# Binding Beside a Tyrosine on Dihydrodipicolinate Synthase

A tyrosine sits beside an extended loop on dihydrodipicolinate synthase from Actinomycetes, with hydrophobic side chains and scattered charges around it. This is the site for our 75-residue minibinder. Every structure and binding effect here is computed, not measured.

The target: MAAAGLPVMVQDAPASTGVTLPAPLVVELSKLDGVESAKVETQPTAPKVGAVIDATAGEFPVLGGQNALFVLEEYARGAVGTMPASEFPDLLAPVLRSYLAGAHAEARAAFNRLLPLIRFGLQPGIAWSIHKYVLQRRGVIASATVRAPAVDADAATLAALDLILSDLSL

The starting binder: GLVGIFKKGDLVIAIFMDDDELKVMILRPKRFKSERLREKLEKILDKHEEEFKELDETDKEINNKYEKIIEKIMN

Here is the predicted structure of the unmutated complex.
């Protein structure tokens, strides 16, 4: 467990847990001592982000996930952050900076350029392989192999990913 | 554990290892209504260099790689 000092987070992650935490349950959990934030990953995520924020009068921080697929819509509802895959924070940060500065058209355009990579990394079963491949390509890690239940992406998938990365100059 | 934390303008980018998976969190501290949570984040930012001296060599290398990647957006 990380001793990072970051806010303690309830995760609404049905893909990982097999259950969805309804917004009223997230609100009740926010009242527990030691629970400091929530990560919302049940689609449609932006309405749920909004529901939790409204119900807690904005006092309970909510983050999005899902590889930042709906990050702009989540931020419009009051999300304080996002947890995308680890391989493109440098491409996503300018999008969020533009959005937060009020340059919404610029933010949308930059997001749309990143979107092919974002959605590519959301494929069930091979998402982790895709993320590790990009991390390896960028020199962050030495090996892109994954453990079960994740499956290695096949050669045709990686060829398609190479084109996406080329378009992003990665 | 926390591998790196980088401040770029009003954004904070935190890199951490959880269950052998690298994860990223991008936050804007000013969007937190709770002053307690904002102060907690500021303390983490103030102390991060001390905590990163204790990273093992693999985590230090990962920190260095993200520093170079993230540095480019602030030229």
């Amino acid at each position: 467990m990380a001793a990072a000092g970051l806010p303690v987070m309830v995760q609404d992650a049905p893909a990982s847990t097999g259950v969805t935490l309804p917004a009223p349950l997230v609100v009740e959990l926010s009242k527990l001592d030691g629970v400091e934030s929530a990560k919302v990953e049940t689609q449609p995520t932006a309405p749920k982000v909004g529901a939790v924020i409204d119900a807690t009068a904005g006092e309970f921080p909510v983050l999005g996930g899902q590889n930042a697929l709906f990050v702009l819509e989540e931020y419009a509802r009051g999300a304080v952050g996002t947890m995308p895959a680890s391989e493109f924070p440098d491409l996503l940060a300018p999008v969020l900076r533009s959005y937060l500065a009020g340059a919404h058209a610029e933010a949308r355009a930059a997001f749309n350029r990143l979107l092919p990579l974002i959605r590519f990394g959301l494929q069930p079963g091979i998402a982790w392989s895709i993320h590790k491949y990009v991390l390896q390509r960028r020199g962050v890690i030495a090996s892109a192999t994954v453990r079960a239940p994740a499956v290695d992406a096949d050669a045709a998938t990686l060829a398609a990913l190479d084109l996406i990365l080329s378009d992003l100059s990665l | 554990g926390l591998v790196g934390i980088f401040k770029k303008g009003d954004l904070v980018i935190a890199i951490f290892m959880d269950d052998d998976e690298l994860k990223v969190m991008i936050l804007r501290p000013k969007r937190f209504k709770s002053e307690r949570l904002r102060e907690k984040l500021e303390k983490i930012l103030d102390k991060h260099e001390e905590e990163f001296k204790e990273l093992d060599e693999t985590d230090k290398e990962i920190n260095n790689k993200y520093e170079k990647i993230i540095e480019k957006i602030m030229n």

Each mutant is made from, and compared with, the best design so far, called the template. Edited residues belong to the binder, and the partners they touch belong to the target.

## The central strands and flanking helices

Q: Binder Leu11 rests against target Ala93 and Arg97, Leu27 lies against Leu63, and Leu41 grazes Leu6 and Pro7. Does the L11I, L27K, L41F mutant retain less affinity than the template?

A: Yes, far less is predicted. Ile11 and Lys27 make only glancing contacts, and Phe41 finds no steady partner. The binder shifts, and its Arg31 loses hydrogen bonds to the backbone of Tyr75 and Ala79. Putting a charge beside Leu63 may be costly, though no edit is isolated.

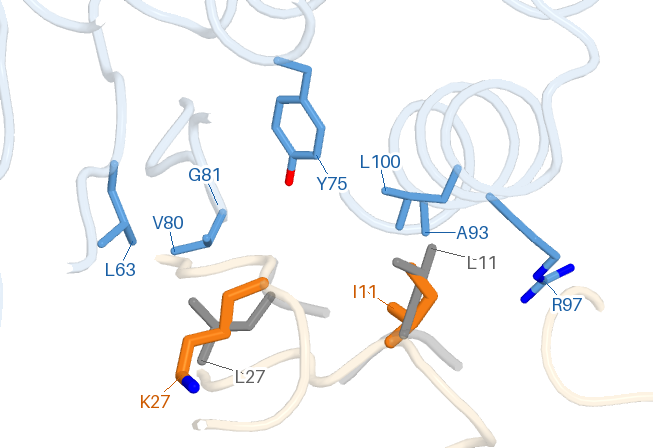
L11I and L27K near target Leu63, Val80, Ala93 and Arg97, with old side chains gray, new ones orange and target residues blue. Only one of the repeated predictions is pictured each time, with dashes for its possible hydrogen bonds; a bond that most other predictions lack is treated as absent in the text.

Q: Binder Arg36 forms a salt bridge with target Glu36. Is binding preserved with R36K?

A: Yes, predicted binding is essentially preserved. Lys36 has no steady contact, so this bridge seems dispensable.

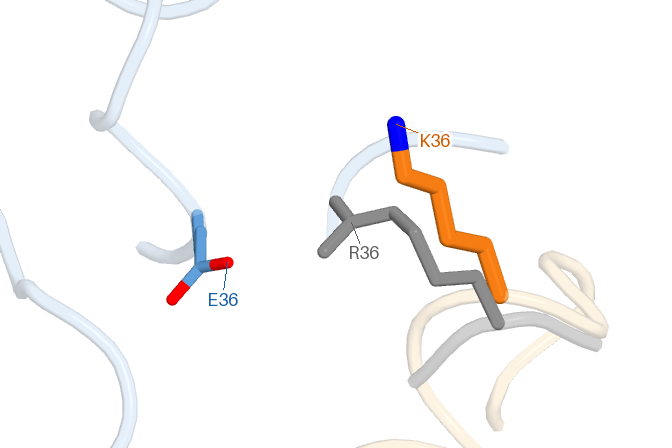
R36K beside target Glu36.

Q: Binder Met74 just brushes Arg97. What is the effect of M74I?

A: Neutral: modelled binding is about the same. Ile74 hydrogen-bonds to Arg97 through its backbone, with no evident benefit.

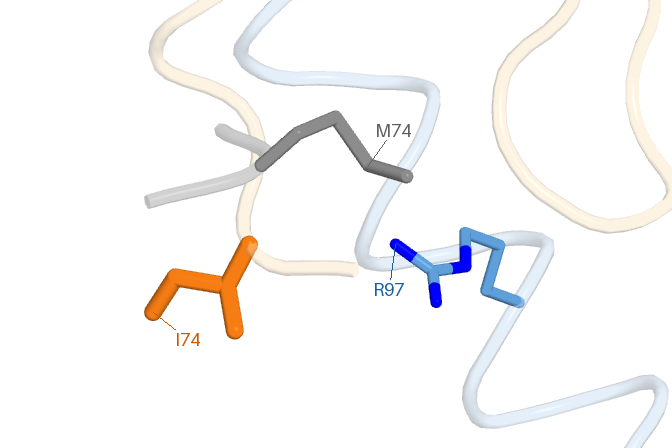
M74I beside target Arg97.

Q: Binder Val24 sits against Pro84 and Ser86, Arg28 touches Leu100 and pairs backbones with Val80, and Ile62 grazes Val140. Does V24F, R28V, I62F lower affinity?

A: Yes, the predicted loss is large. Phe24 extends to Ala85 and Pro89, Phe62 meets Pro89 and Asp90, and Val28 keeps the pairing and adds Tyr75. These gains don't explain the loss, though the rings might crowd the area around Pro89.

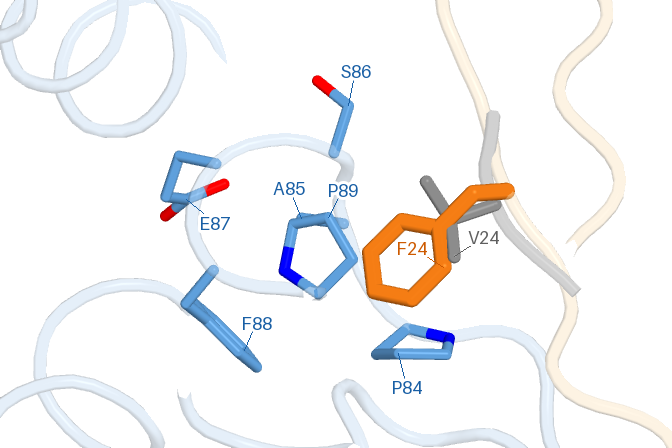
V24F along target Pro84 to Pro89.

Q: Binder Lys40 makes a salt bridge with Glu36. Does binding survive K40R?

A: It is preserved and improved in the prediction, so this mutant becomes the template. Arg40 keeps the bridge and adds a hydrogen bond to the Gly5 backbone. Its broad guanidinium group probably serves both partners more easily than lysine's single amine.

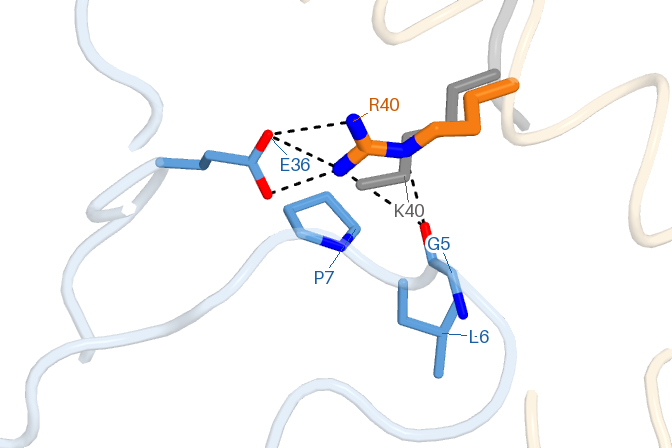
K40R with target Gly5, Leu6, Pro7 and Glu36.

## Around the target's Tyr75 and Val80

Q: Binder Arg31 hydrogen-bonds to the backbone of Tyr75 and Ala79 and leans on Tyr75, Gly78 and Val80. How does R31Y affect binding?

A: Unfavourably: predicted binding suffers. Tyr31 lies against Leu63 and Val80 without those hydrogen bonds, and binder Phe32 and Lys33 also lose contacts. The rigid ring may unsettle this binder loop.

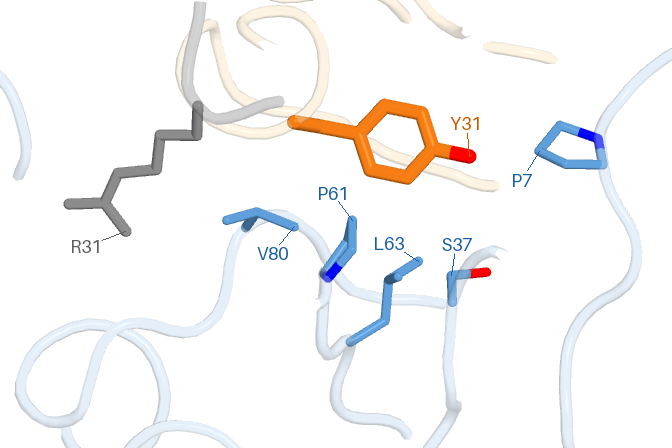
R31Y near target Pro61, Leu63 and Val80, with the old binder overlaid on the new pose.

Q: Binder Ile26 pairs backbones with Thr82 and contacts Pro89 and Leu92, Leu2 grazes Ala4 and Leu6, and Leu41 grazes Leu6 and Pro7. Is affinity lower with L2M, I26L, L41G?

A: Yes, the computed affinity falls. Leu26 keeps its pairing but trades Pro89 for Pro84 and Ala93, while Met2 and Gly41 have no steady partners. Binder Arg28 loses its backbone bond to Val80. That loss could contribute, as could a helix loosened by glycine.

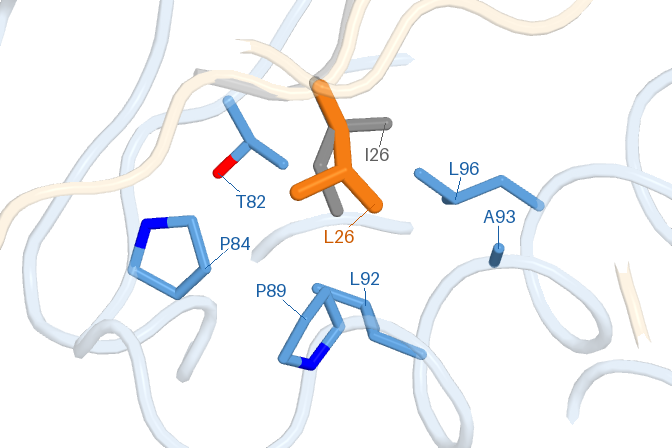
I26L among target Thr82, Pro84, Pro89, Leu92 and Ala93.

Q: Binder Arg31 holds the Tyr75 and Ala79 backbone, Phe32 covers Pro7, Pro61 and Val80, and Leu37 touches Pro7. Is binding preserved with R31M, F32A, L37E?

A: Yes, essentially, according to the prediction. The binder shifts: Met31 meets Leu100, Ala32 loses touch, and Glu37 lies against Glu59, Pro61 and Val80. Glu37 may partly replace the missing ring, and the Arg31 hydrogen bonds appear dispensable in this arrangement.

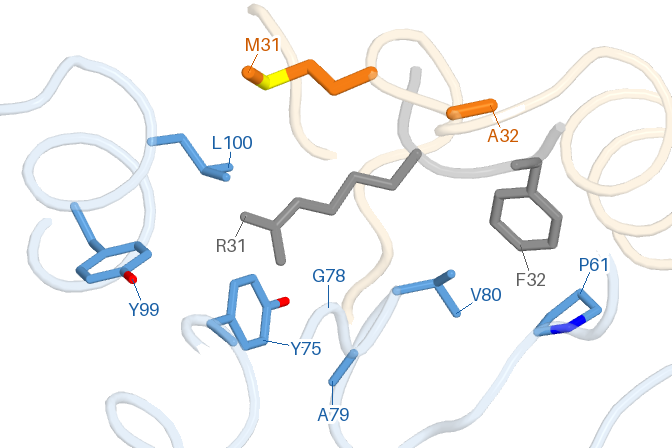
R31M and F32A near target Pro61, Tyr75, Val80 and Leu100.

Q: Away from this loop, binder Ile69 contacts Asp90. What does I69M do to binding?

A: The predicted effect is neutral. The longer Met69 also reaches Arg138. Elsewhere, binder Arg31 loses its backbone partners while Arg28 gains a bond to the Tyr75 backbone, so the changes may cancel.

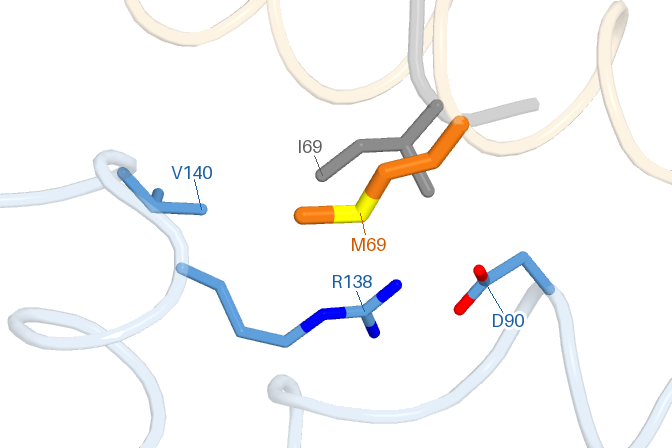
I69M near target Asp90, Arg138 and Val140.

Q: Binder Phe32 nestles against Pro7, Pro61 and Val80. Does F32Y weaken binding?

A: Yes, it is predicted to. Tyr32 hydrogen-bonds to the Val80 backbone but leaves both prolines, and binder Arg31 loses its hold on Tyr75 and Ala79. Since alanine is tolerated here alongside other edits, accommodating the hydroxyl is a likelier problem than lost packing alone.

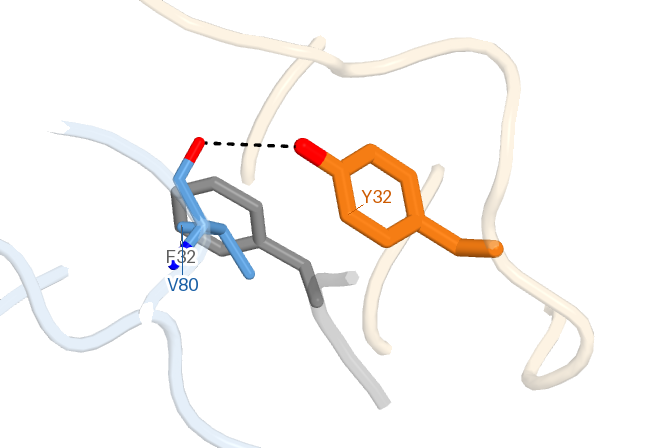
F32Y beside target Val80, with the old binder overlaid on the new pose.

Q: Binder Arg28 pairs with Val80 and touches Leu100, Leu41 skims Leu6 and Pro7, and Ile69 contacts Asp90. Is binding preserved with R28H, L41V, I69M?

A: Preserved and improved, by the computation, and all these edits enter the template. The pose shifts. His28 keeps the backbone pairing, hydrogen-bonds to Tyr75 and settles against Tyr75, Leu96 and Leu100. Met69 spans Pro89, Asp90 and Arg138, while Val41 has no steady contact. I69M alone is neutral, which makes the compact, polar histidine ring a plausible but unproven contributor.

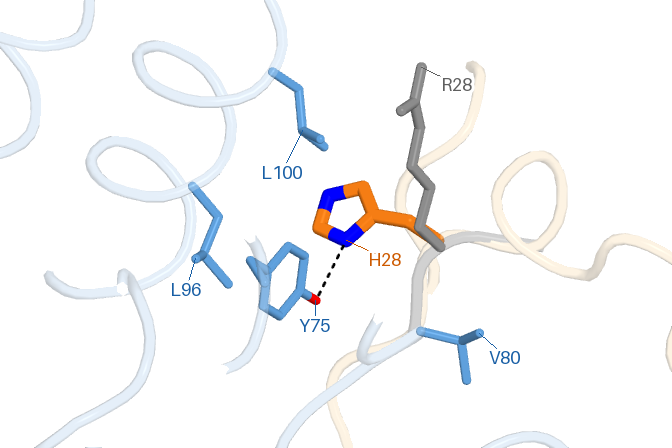
R28H with target Tyr75, Val80, Leu96 and Leu100.

## The edges and center of the interface

Q: Binder Lys65 lies against Gly139 and Val140. What is the effect of K65E?

A: Neutral: expected binding hardly changes. Glu65 keeps both contacts, suggesting that charge matters little here.

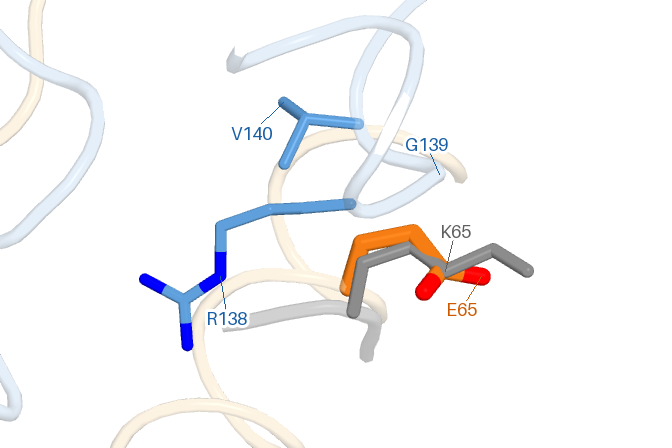
K65E near target Arg138, Gly139 and Val140.

Q: Binder Leu22 touches Leu135 and bonds to Ser86 through its backbone, Lys23 grazes Ser86, and Leu37 rests on Pro61. Does L22F, K23E, L37R retain less affinity?

A: No, it is predicted to hold more, and it becomes the template. Phe22 spreads across Lys132, Leu135 and Ile141, and Glu23 forms a salt bridge with Lys39. Arg37 bridges to Glu36, hydrogen-bonds to the Ser30 and Val35 backbone, and lies along Phe60 and Pro61. Fuller packing and complementary charges may both help, but their shares are unknown.

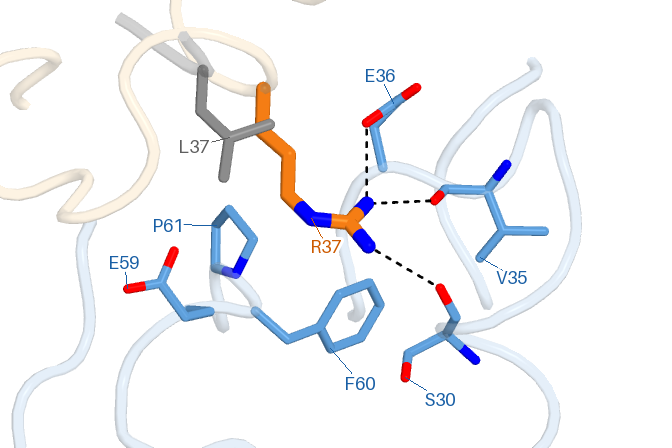
L37R among target Ser30, Val35, Glu36, Phe60 and Pro61.

Q: Binder Glu23 bridges to Lys39, His28 bonds to Tyr75, and Arg31 bonds to the Tyr75 and Ala79 backbone. Is binding preserved with E23K, H28D, R31K?

A: No, predicted binding is greatly reduced. Lys23 loses the bridge, Asp28 keeps Val80 and Leu100 but leaves Tyr75 and Leu96, and Lys31 stays close without its hydrogen bonds. Losing these polar contacts together probably hurts, as may a carboxylate in hydrophobic surroundings.

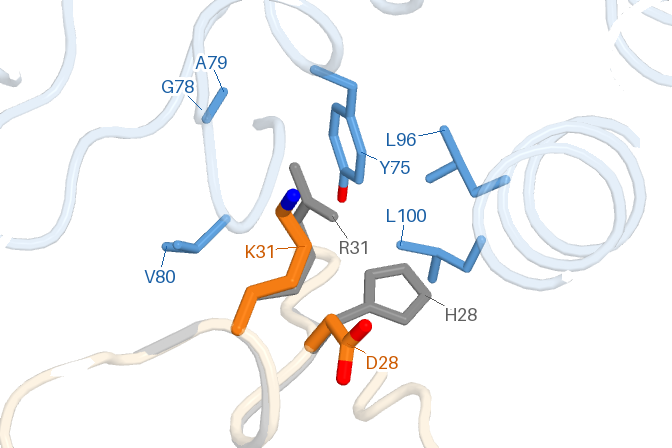
R31K and H28D near target Tyr75, Ala79, Val80, Leu96 and Leu100.

Q: Binder Ile15 has no steady partner, Glu21 lies against Trp128, and Ile73 touches Pro94. How does I15F, E21Q, I73V affect binding?

A: Modelled binding is essentially unaltered. Phe15 reaches Ser86 and Pro89, Gln21 keeps Trp128, and Val73 adds Asp90, Ala93 and Arg97. Contacts lost by binder Leu11, Ile13 and His28 may offset the gains.

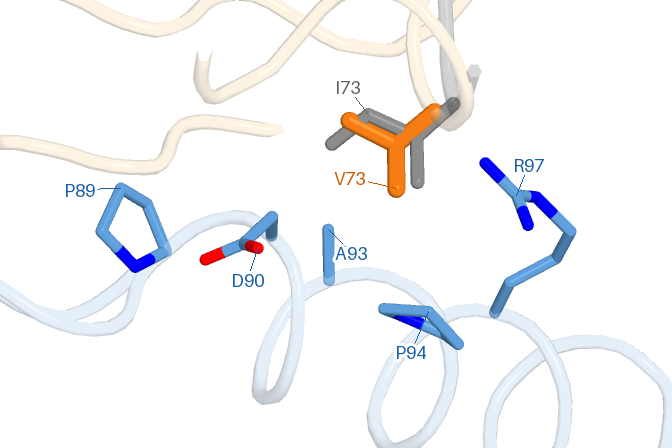
I73V near target Asp90, Ala93, Pro94 and Arg97.

Q: Binder Lys65 now touches just Val140. Does K65N lower affinity?

A: No, predicted affinity stays about the same. Asn65 adds hydrogen bonds to the Gly139 and Val140 backbone, which may merely replace bonds to water.

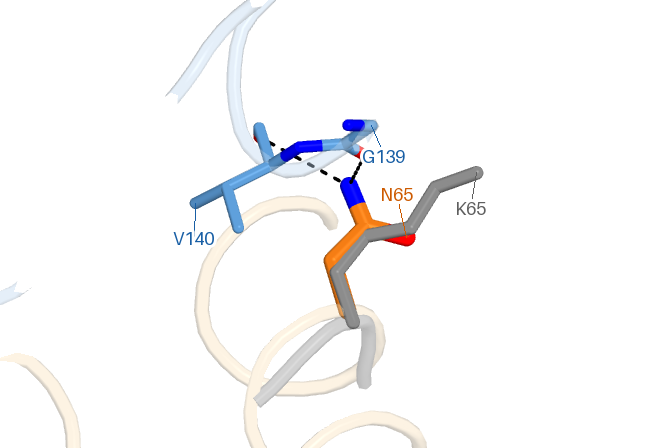
K65N beside target Gly139 and Val140.

## The whole interface

The best design carries L22F, K23E, R28H, L37R, K40R, L41V and I69M. It is predicted to bind far better than the start, with a confidently modelled interface.

Its sequence: GLVGIFKKGDLVIAIFMDDDEFEVMILHPKRFKSERRRERVEKILDKHEEEFKELDETDKEINNKYEKMIEKIMN

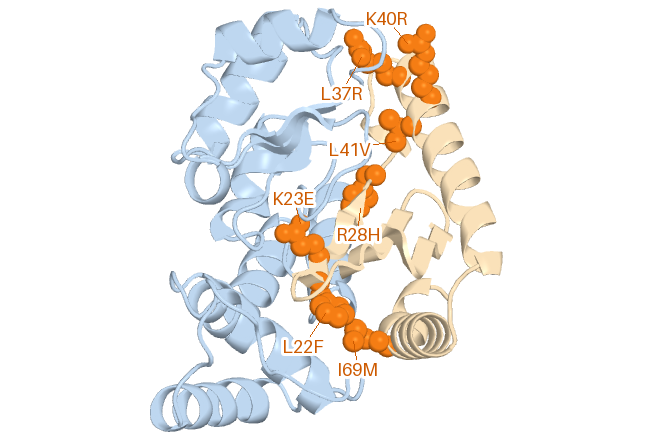
The final complex, with the target pale blue, the binder pale orange and side chains changed from the start as orange spheres.

The predictions favor a binder whose positions 22, 24, 26 and 28 pair backbones with target Ser86, Pro84, Thr82 and Val80. Along that stretch, the preferred side chains are an aromatic at 22 for Leu135 and Ile141, an acid at 23 for Lys39, aliphatic residues at 24, 26 and 27, and histidine at 28 for Tyr75. Binder Arg31 and Phe32 suit the area around Val80, while arginines at 37 and 40 complement Glu36 and nearby backbone. Only Arg40's gain is shown by a single edit. Binder positions 36, 65, 69 and 74 tolerate the substitutions tried.

The predictions disfavor tyrosine at binder position 31 or 32. With less certainty, because the edits come in groups, they also argue against lysine at 27, aspartate at 28, glycine at 41 and added bulk at both 24 and 62.